A site built from helices and the turns beside them poses a mixed chemical problem: a binder has to cover nonpolar side chains while accommodating the charges and backbone groups between them. On this target, a transposase from Bacillota, two such stretches lay together, one presenting tyrosine, leucine and glutamine, the other tyrosine, aspartate and further polar residues. All structures and binding effects here were predicted by a model, and none is an experimental finding.

Target: MAKYSPEFKLHVVNEYLQGTLGYRLLAKKYQMSSPSPIKDWVRQYDQNGKSGLEPKENQGYTGEFKLNVLNSMKAPGASYSQTAIHFGISETGTIANWNAILLKEGGRGII

Starting nanobody: QVQLQESGGGLVQAGGSLRLSCAASGNDQGLGLMGWYRQAPGKEREFVAAIDKNGDPLYADSVKGRFTISRDNAKNTVYLQMNSLKPEDTAVYYCASGALQYWGQGTQVTVSS

Here is the predicted structure of the unmutated complex.
Amino acid sequence: MAKYSPEFKLHVVNEYLQGTLGYRLLAKKYQMSSPSPIKDWVRQYDQNGKSGLEPKENQGYTGEFKLNVLNSMKAPGASYSQTAIHFGISETGTIANWNAILLKEGGRGII
Amino acid sequence: QVQLQESGGGLVQAGGSLRLSCAASGNDQGLGLMGWYRQAPGKEREFVAAIDKNGDPLYADSVKGRFTISRDNAKNTVYLQMNSLKPEDTAVYYCASGALQYWGQGTQVTVSS
Repeated sequence: MAKYSPEFKLHVVNEYLQGTLGYRLLAKKYQMSSPSPIKDWVRQYDQNGKSGLEPKENQGYTGEFKLNVLNSMKAPGASYSQTAIHFGISETGTIANWNAILLKEGGRGII
Repeated sequence: QVQLQESGGGLVQAGGSLRLSCAASGNDQGLGLMGWYRQAPGKEREFVAAIDKNGDPLYADSVKGRFTISRDNAKNTVYLQMNSLKPEDTAVYYCASGALQYWGQGTQVTVSS
């Protein structure tokens, strides 16, 4: 099952907000089998802002919490698995993703 | 059951500035995305700007660099600061909320040359 990127979701939501195409025509334009995902993205954007279009694994954590987790990774011998256990994070991929964003964009990208 | 009330419209000379306000009231589960649209006579309503729950803005290309959208969540109010106004900015400006479910009555902005 293919997943849509947050950037693509935001692009489609922005196009909906321009007011020229409704959900059905937007679904047709982007060769989607149903308008339901677009309706969901608009609702998610309305309810949670831009971050509501991100994968669920990245939602619900504060920027402060994420930075605390990444700062703990500076310790000698730290690992994603040990860090995930310590902070109660169920998936080590979550921390790896935060670390990759930090390396590319600095603290701004994490918050 | 959200009510939106715009204010701040009026007549201004080209190059001037205006600040629009949109106050929201009524039952809500928390206001989310809020935005401004405009409609000139004989034209279709067009998007101007929006701001999400977290304060991240979105602008139409025609207003970038001239207009600034902001919000005050404690007052449930969104603002549109319009600078460097041009005659083509003349329109009725509408506030919208709830993914375009709720709309204000509109406020007239007229920019004279």

Residues were numbered sequentially along each chain, without an antibody scheme. In the starting model, binder L33 in CDR1 lay against target L17, Y45 and D46 and hydrogen-bonded to D46 through its backbone. In CDR2, D52, K53 and N54 bonded to the backbone of target K50, Q47 and N48, respectively, while L58 touched target N14. Framework Y37 bonded to the backbone of target L17, and F47 rested on target Q18. In CDR3, A99 met target D46 and L100 covered target Y16 and L17. Each mutant was made from the best design so far and compared with it.

L58H, in CDR2, decreased predicted affinity. The leucine had rested against target N14, whereas the histidine mutant could not be placed with confidence. A rigid, polar ring may have suited this spot less well, but there were no reliable contacts to show why.

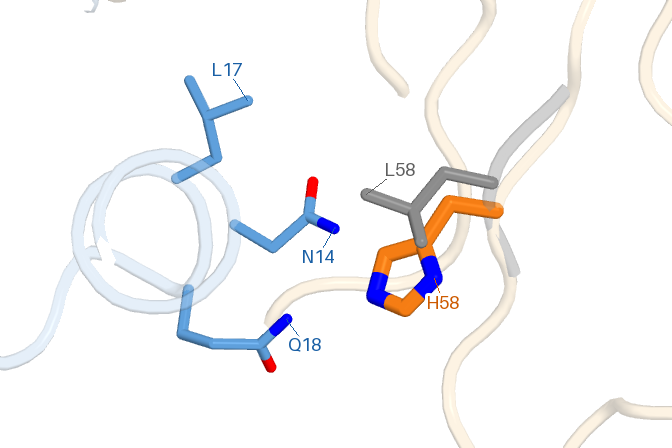
L58H near target N14, L17 and Q18, with the old side chain gray, the new one orange and target residues blue. Throughout, dashed lines are the polar contacts of just the one model drawn; the discussion ignores those that don't recur across predictions.

L33K, in CDR1, was predicted to impair binding severely. Leucine had spanned both stretches of the site, touching target L17, Y45 and D46. The mutant had no dependable pose, so the cause was uncertain, though bringing a charge against L17 and Y45 plausibly cost more than the nearby aspartate could repay.

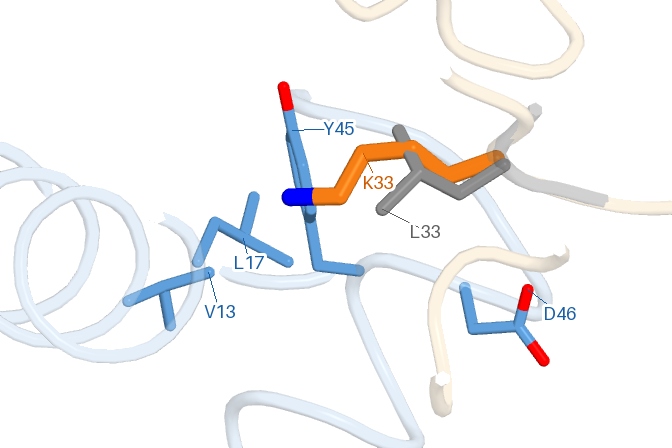
L33K, laid onto the earlier design's pose, with target V13, L17, Y45 and D46.

Q29S left predicted affinity essentially unchanged. Neither side chain at this CDR1 position made lasting contact with the target, and the starting design was kept.

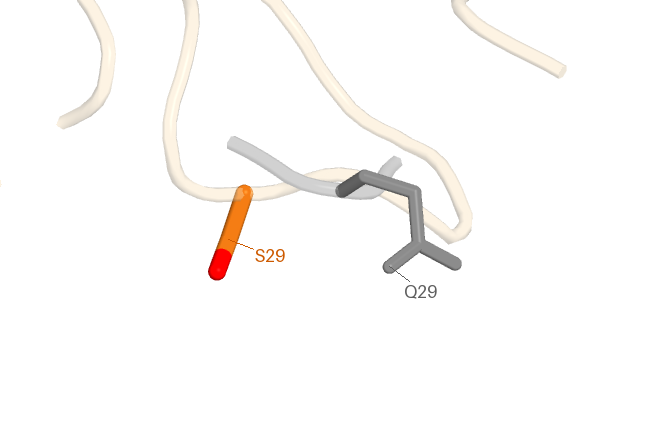
Q29S, with the old binder laid onto the new pose and no target residue close enough to draw.

The predicted effect of A99K, in CDR3, was neutral. Like alanine, lysine lay against target D46, but it formed no salt bridge. Its backbone gained a hydrogen bond to target Y16, and binder F47 picked up target L17. These additions brought no net benefit, and alanine stayed.

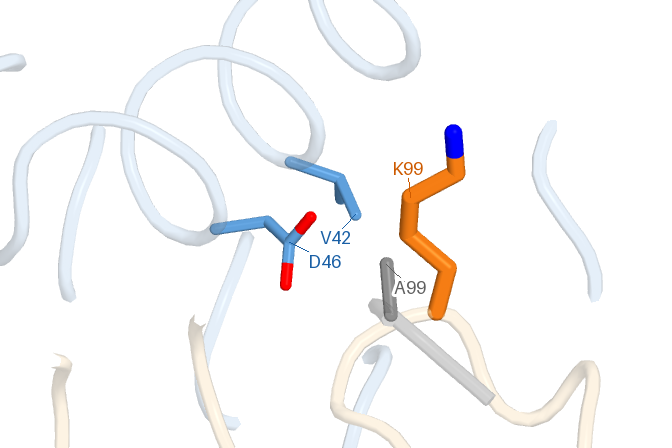
A99K beside target V42 and D46.

With A50V, in CDR2, predicted affinity increased. Alanine had made no consistent target contact, and valine only grazed target L17, while the bond between the backbones of binder L33 and target D46 dropped out. The extra methyl groups may have filled space beside L17, but the contacts did not really explain the gain. This mutant became the best design so far.

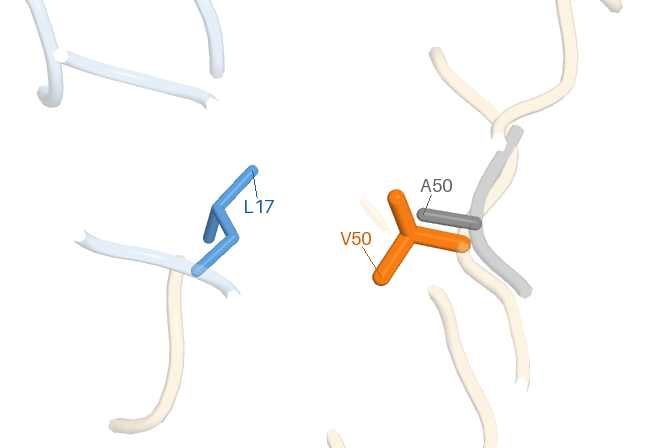
A50V beside target L17.

K53H was inferior by the score. Histidine kept this CDR2 position's hydrogen bond to the backbone of target Q47 and its contact with N48, but no longer packed against Q47. Its neighbors D52 and N54 lost their bonds to the target backbone at K50 and N48. Binder L33 regained its backbone bond with target D46 and binder A99 gained one to target Y16, but these apparently did not make up for a loosened CDR2.

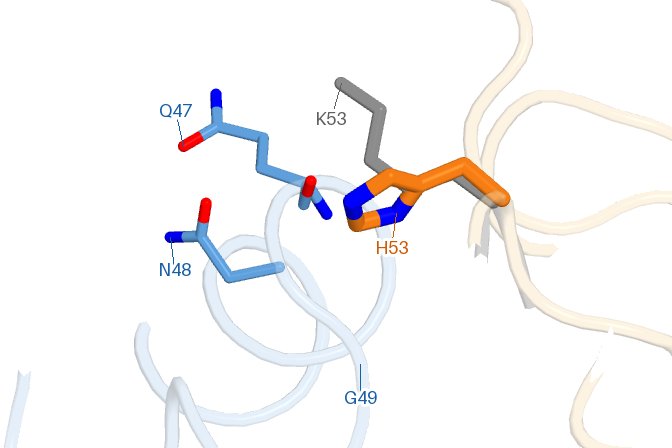
K53H with target Q47, N48 and G49, the old binder laid onto the new pose.

L100R, in CDR3, was predicted to improve binding. By this stage leucine packed only against target Y16. Arginine kept that contact and added hydrogen bonds to the backbone of target Y16, G19 and L21. Where a helix ends, carbonyl oxygens are often left without partners, and a guanidinium group can donate to several at once, which probably accounted for the gain. R100 was carried forward with V50.

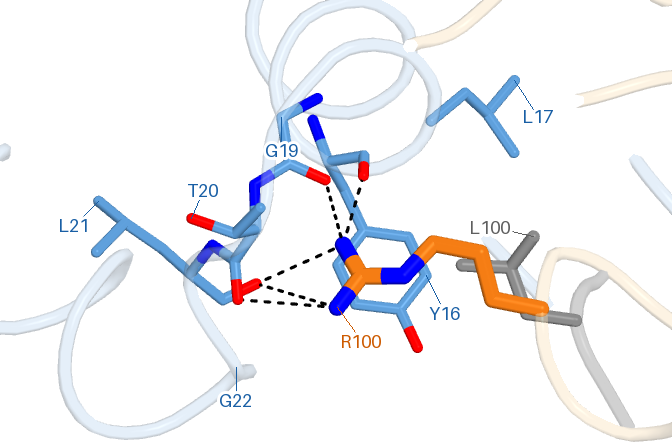
L100R among target Y16, L17, G19, T20, L21 and G22.

For L58P the predicted effect was negative. Leucine had been lying against target N14 and Q18, and the shorter proline only brushed them. Binder R100 also lost its bond to target L21. Together with L58H, this suggested that leucine's reach and flexible nonpolar shape suited the position better than either ring.

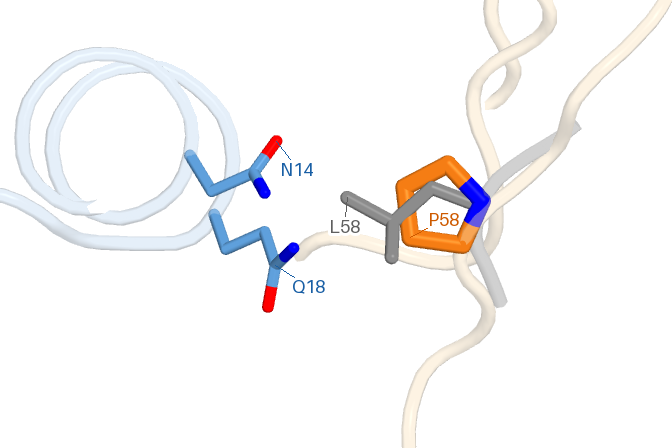
L58P opposite target N14 and Q18.

R100Y sharply decreased predicted affinity. Tyrosine settled against target L17, giving up the contact with Y16 and all of arginine's bonds to the target backbone. New packing between binder D52 and target Y45 did not compensate. Since both leucine and tyrosine fared worse than arginine, hydrogen-bond donation seemed to matter more here than bulk.

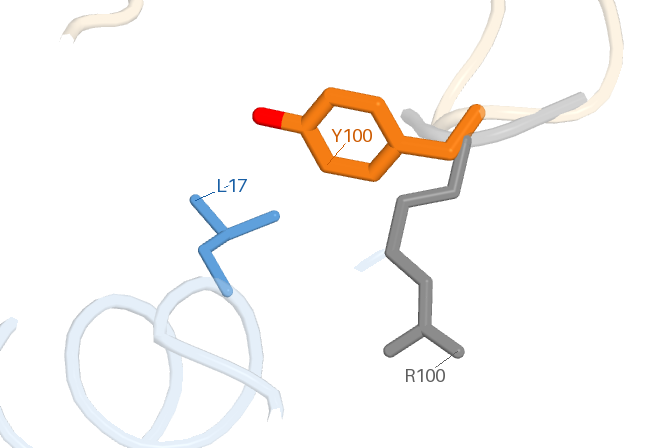
R100Y beside target L17, with the old binder laid onto the new pose.

G32H, in CDR1, was far inferior by the score. Glycine had scarcely reached target D46, whereas histidine pressed against D46 and Q47. Meanwhile binder D52 and N54 lost their bonds to the backbone of target K50 and N48. The ring, mostly uncharged at neutral pH, may have disturbed the seating of CDR2 without offering D46 a charge partner.

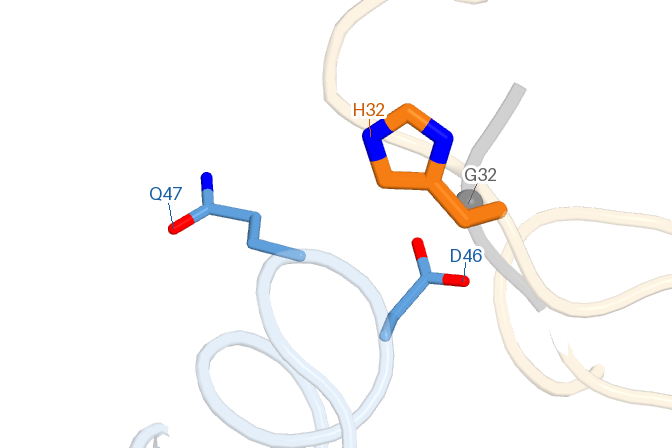
G32H against target D46 and Q47.

L33P had a strongly negative predicted effect. Proline still touched target Y45 and D46 but lost L17 and the hydrogen bond to D46, as expected of a residue with no backbone NH. Binder K53 slipped off target Q47 and R100 released target G19 and L21, although L58 gained target L10. With L33K, this suggested that the position needed both nonpolar reach and a backbone donor.

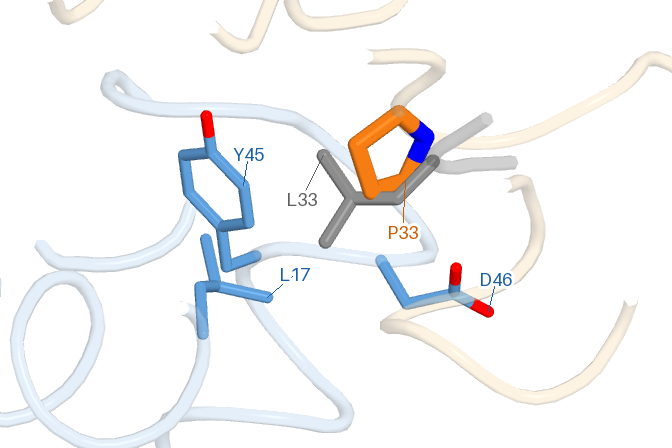
L33P with target L17, Y45 and D46.

Predicted affinity fell steeply with G32D. In place of glycine's faint contact, a carboxylate now sat close to that of target D46, making repulsion the likely cause. Binder K53 lost its packing against target Q47, and R100 its bonds to G19 and L21. Added contacts from binder F47 to target L17, and from D52 and L58 to target Y45, did not offset this.

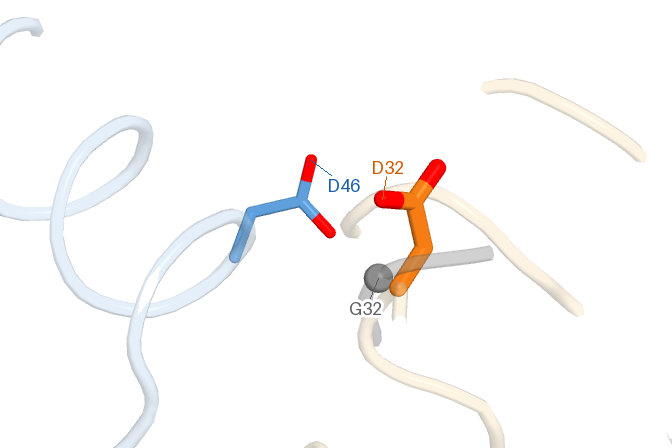
G32D next to target D46.

G32R increased predicted affinity. Arginine lay along target D46 and formed a salt bridge with it, where glycine had hardly made contact. The charge pair evidently outweighed the loss of binder K53's packing against target Q47 and of R100's bond to target L21. The best design so far now carried R32, V50 and R100.

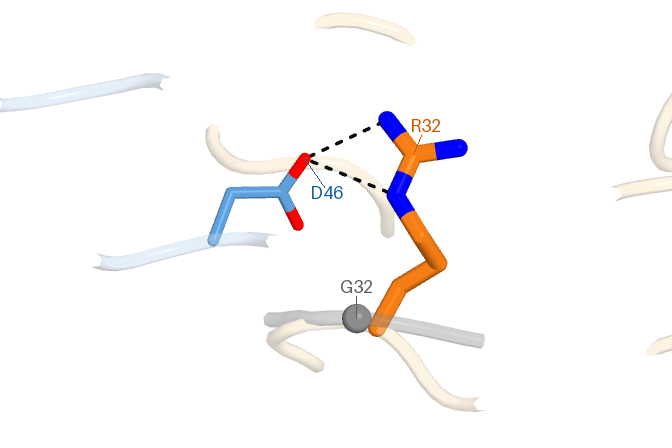
G32R next to target D46.

R32L was predicted to impair binding greatly. Leucine still packed against target D46 but could not form the salt bridge. The backbone-to-backbone bond from binder L33 to D46, present again in the R32 design, was lost, as was the bond from binder D52 to target K50. Covering the aspartate without pairing its charge appeared to be a poor substitute.

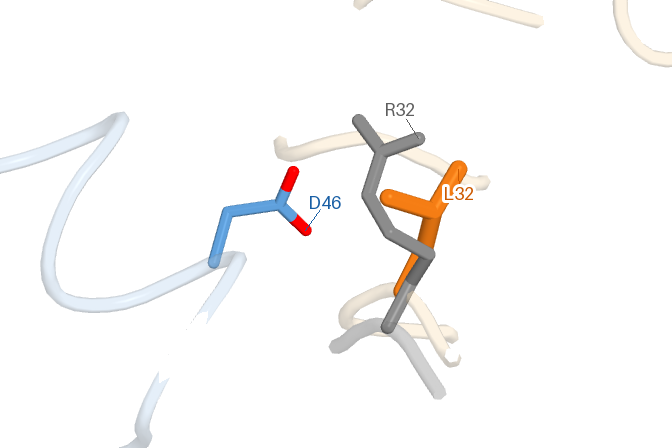
R32L beside target D46.

The predicted effect of A99N was strongly negative. Alanine had sat lightly against target L17, V42 and D46. Asparagine packed against D46 and bonded to it through its own backbone, but binder R32 lost its salt bridge and N54 its bond to target N48. Size alone was an unlikely explanation, since lysine had been tolerated before R32 was introduced. More probably, asparagine interfered with the arginine's access to D46.

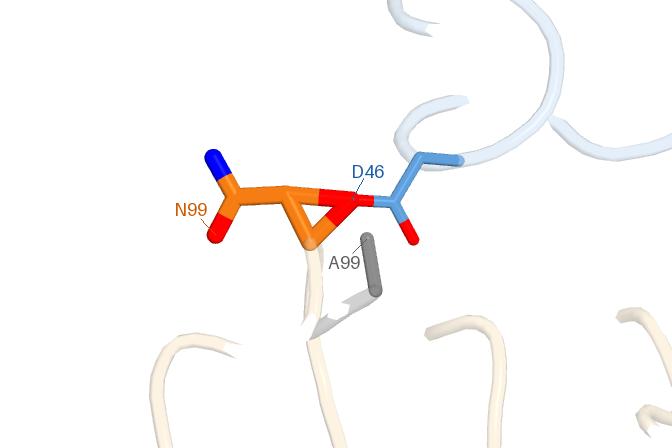
A99N beside target D46, with the old binder laid onto the new pose.

R32N caused a large decrease in predicted affinity. The short, neutral amide only skimmed target D46 and Q47, and the salt bridge disappeared. As with R32L, binder L33 lost its bond to the backbone of D46 and D52 its bond to target K50, although R100 recovered target L21. Polarity without arginine's length and charge seemed insufficient.

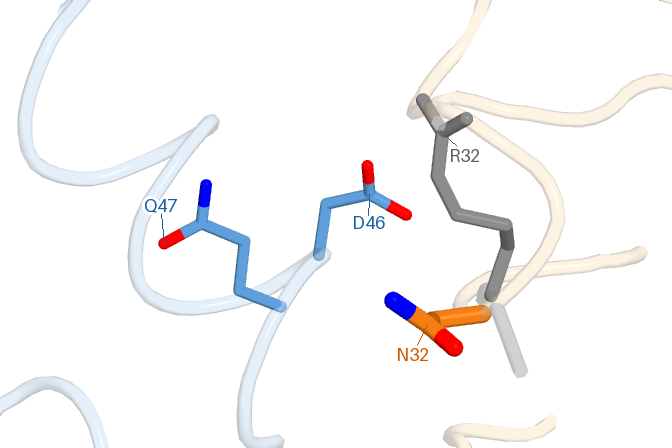
R32N near target D46 and Q47.

The best design overall combined G32R, A50V and L100R. It was far superior to the start by the score, and its predicted interface was moderately confident.

Final nanobody: QVQLQESGGGLVQAGGSLRLSCAASGNDQGLRLMGWYRQAPGKEREFVAVIDKNGDPLYADSVKGRFTISRDNAKNTVYLQMNSLKPEDTAVYYCASGARQYWGQGTQVTVSS

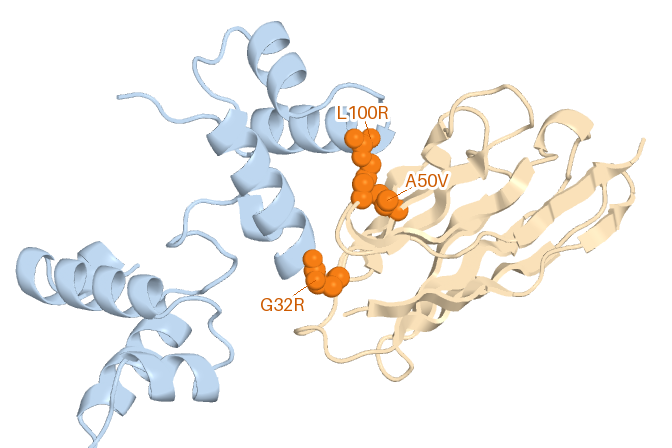
The final complex, with the target pale blue, the binder pale orange and the side chains that differ from the start as orange spheres.

The predictions favored a binder with a nonpolar center and well-placed hydrogen-bond donors around it. At the center they preferred leucine at binder position 33, covering target L17 and Y45 with its backbone free to bond to D46, and valine over alanine at 50. Target D46 called for a long, positive side chain at binder position 32, and the backbone of target Y16 and G19 for multiple donors at 100, with arginine the best residue tried at both. Binder D52, K53 and N54 held the target backbone at K50, Q47 and N48, and leucine at 58 covered target N14 and Q18. Binder Y37 and F47 also stayed in contact but were never varied.

The predictions disfavored an acid, histidine or a neutral side chain in place of R32, lysine or proline at 33, histidine at 53, either ring tried at 58, and tyrosine at 100. They also favored leaving alanine at 99, where a new contact with target D46 came at the expense of the salt bridge.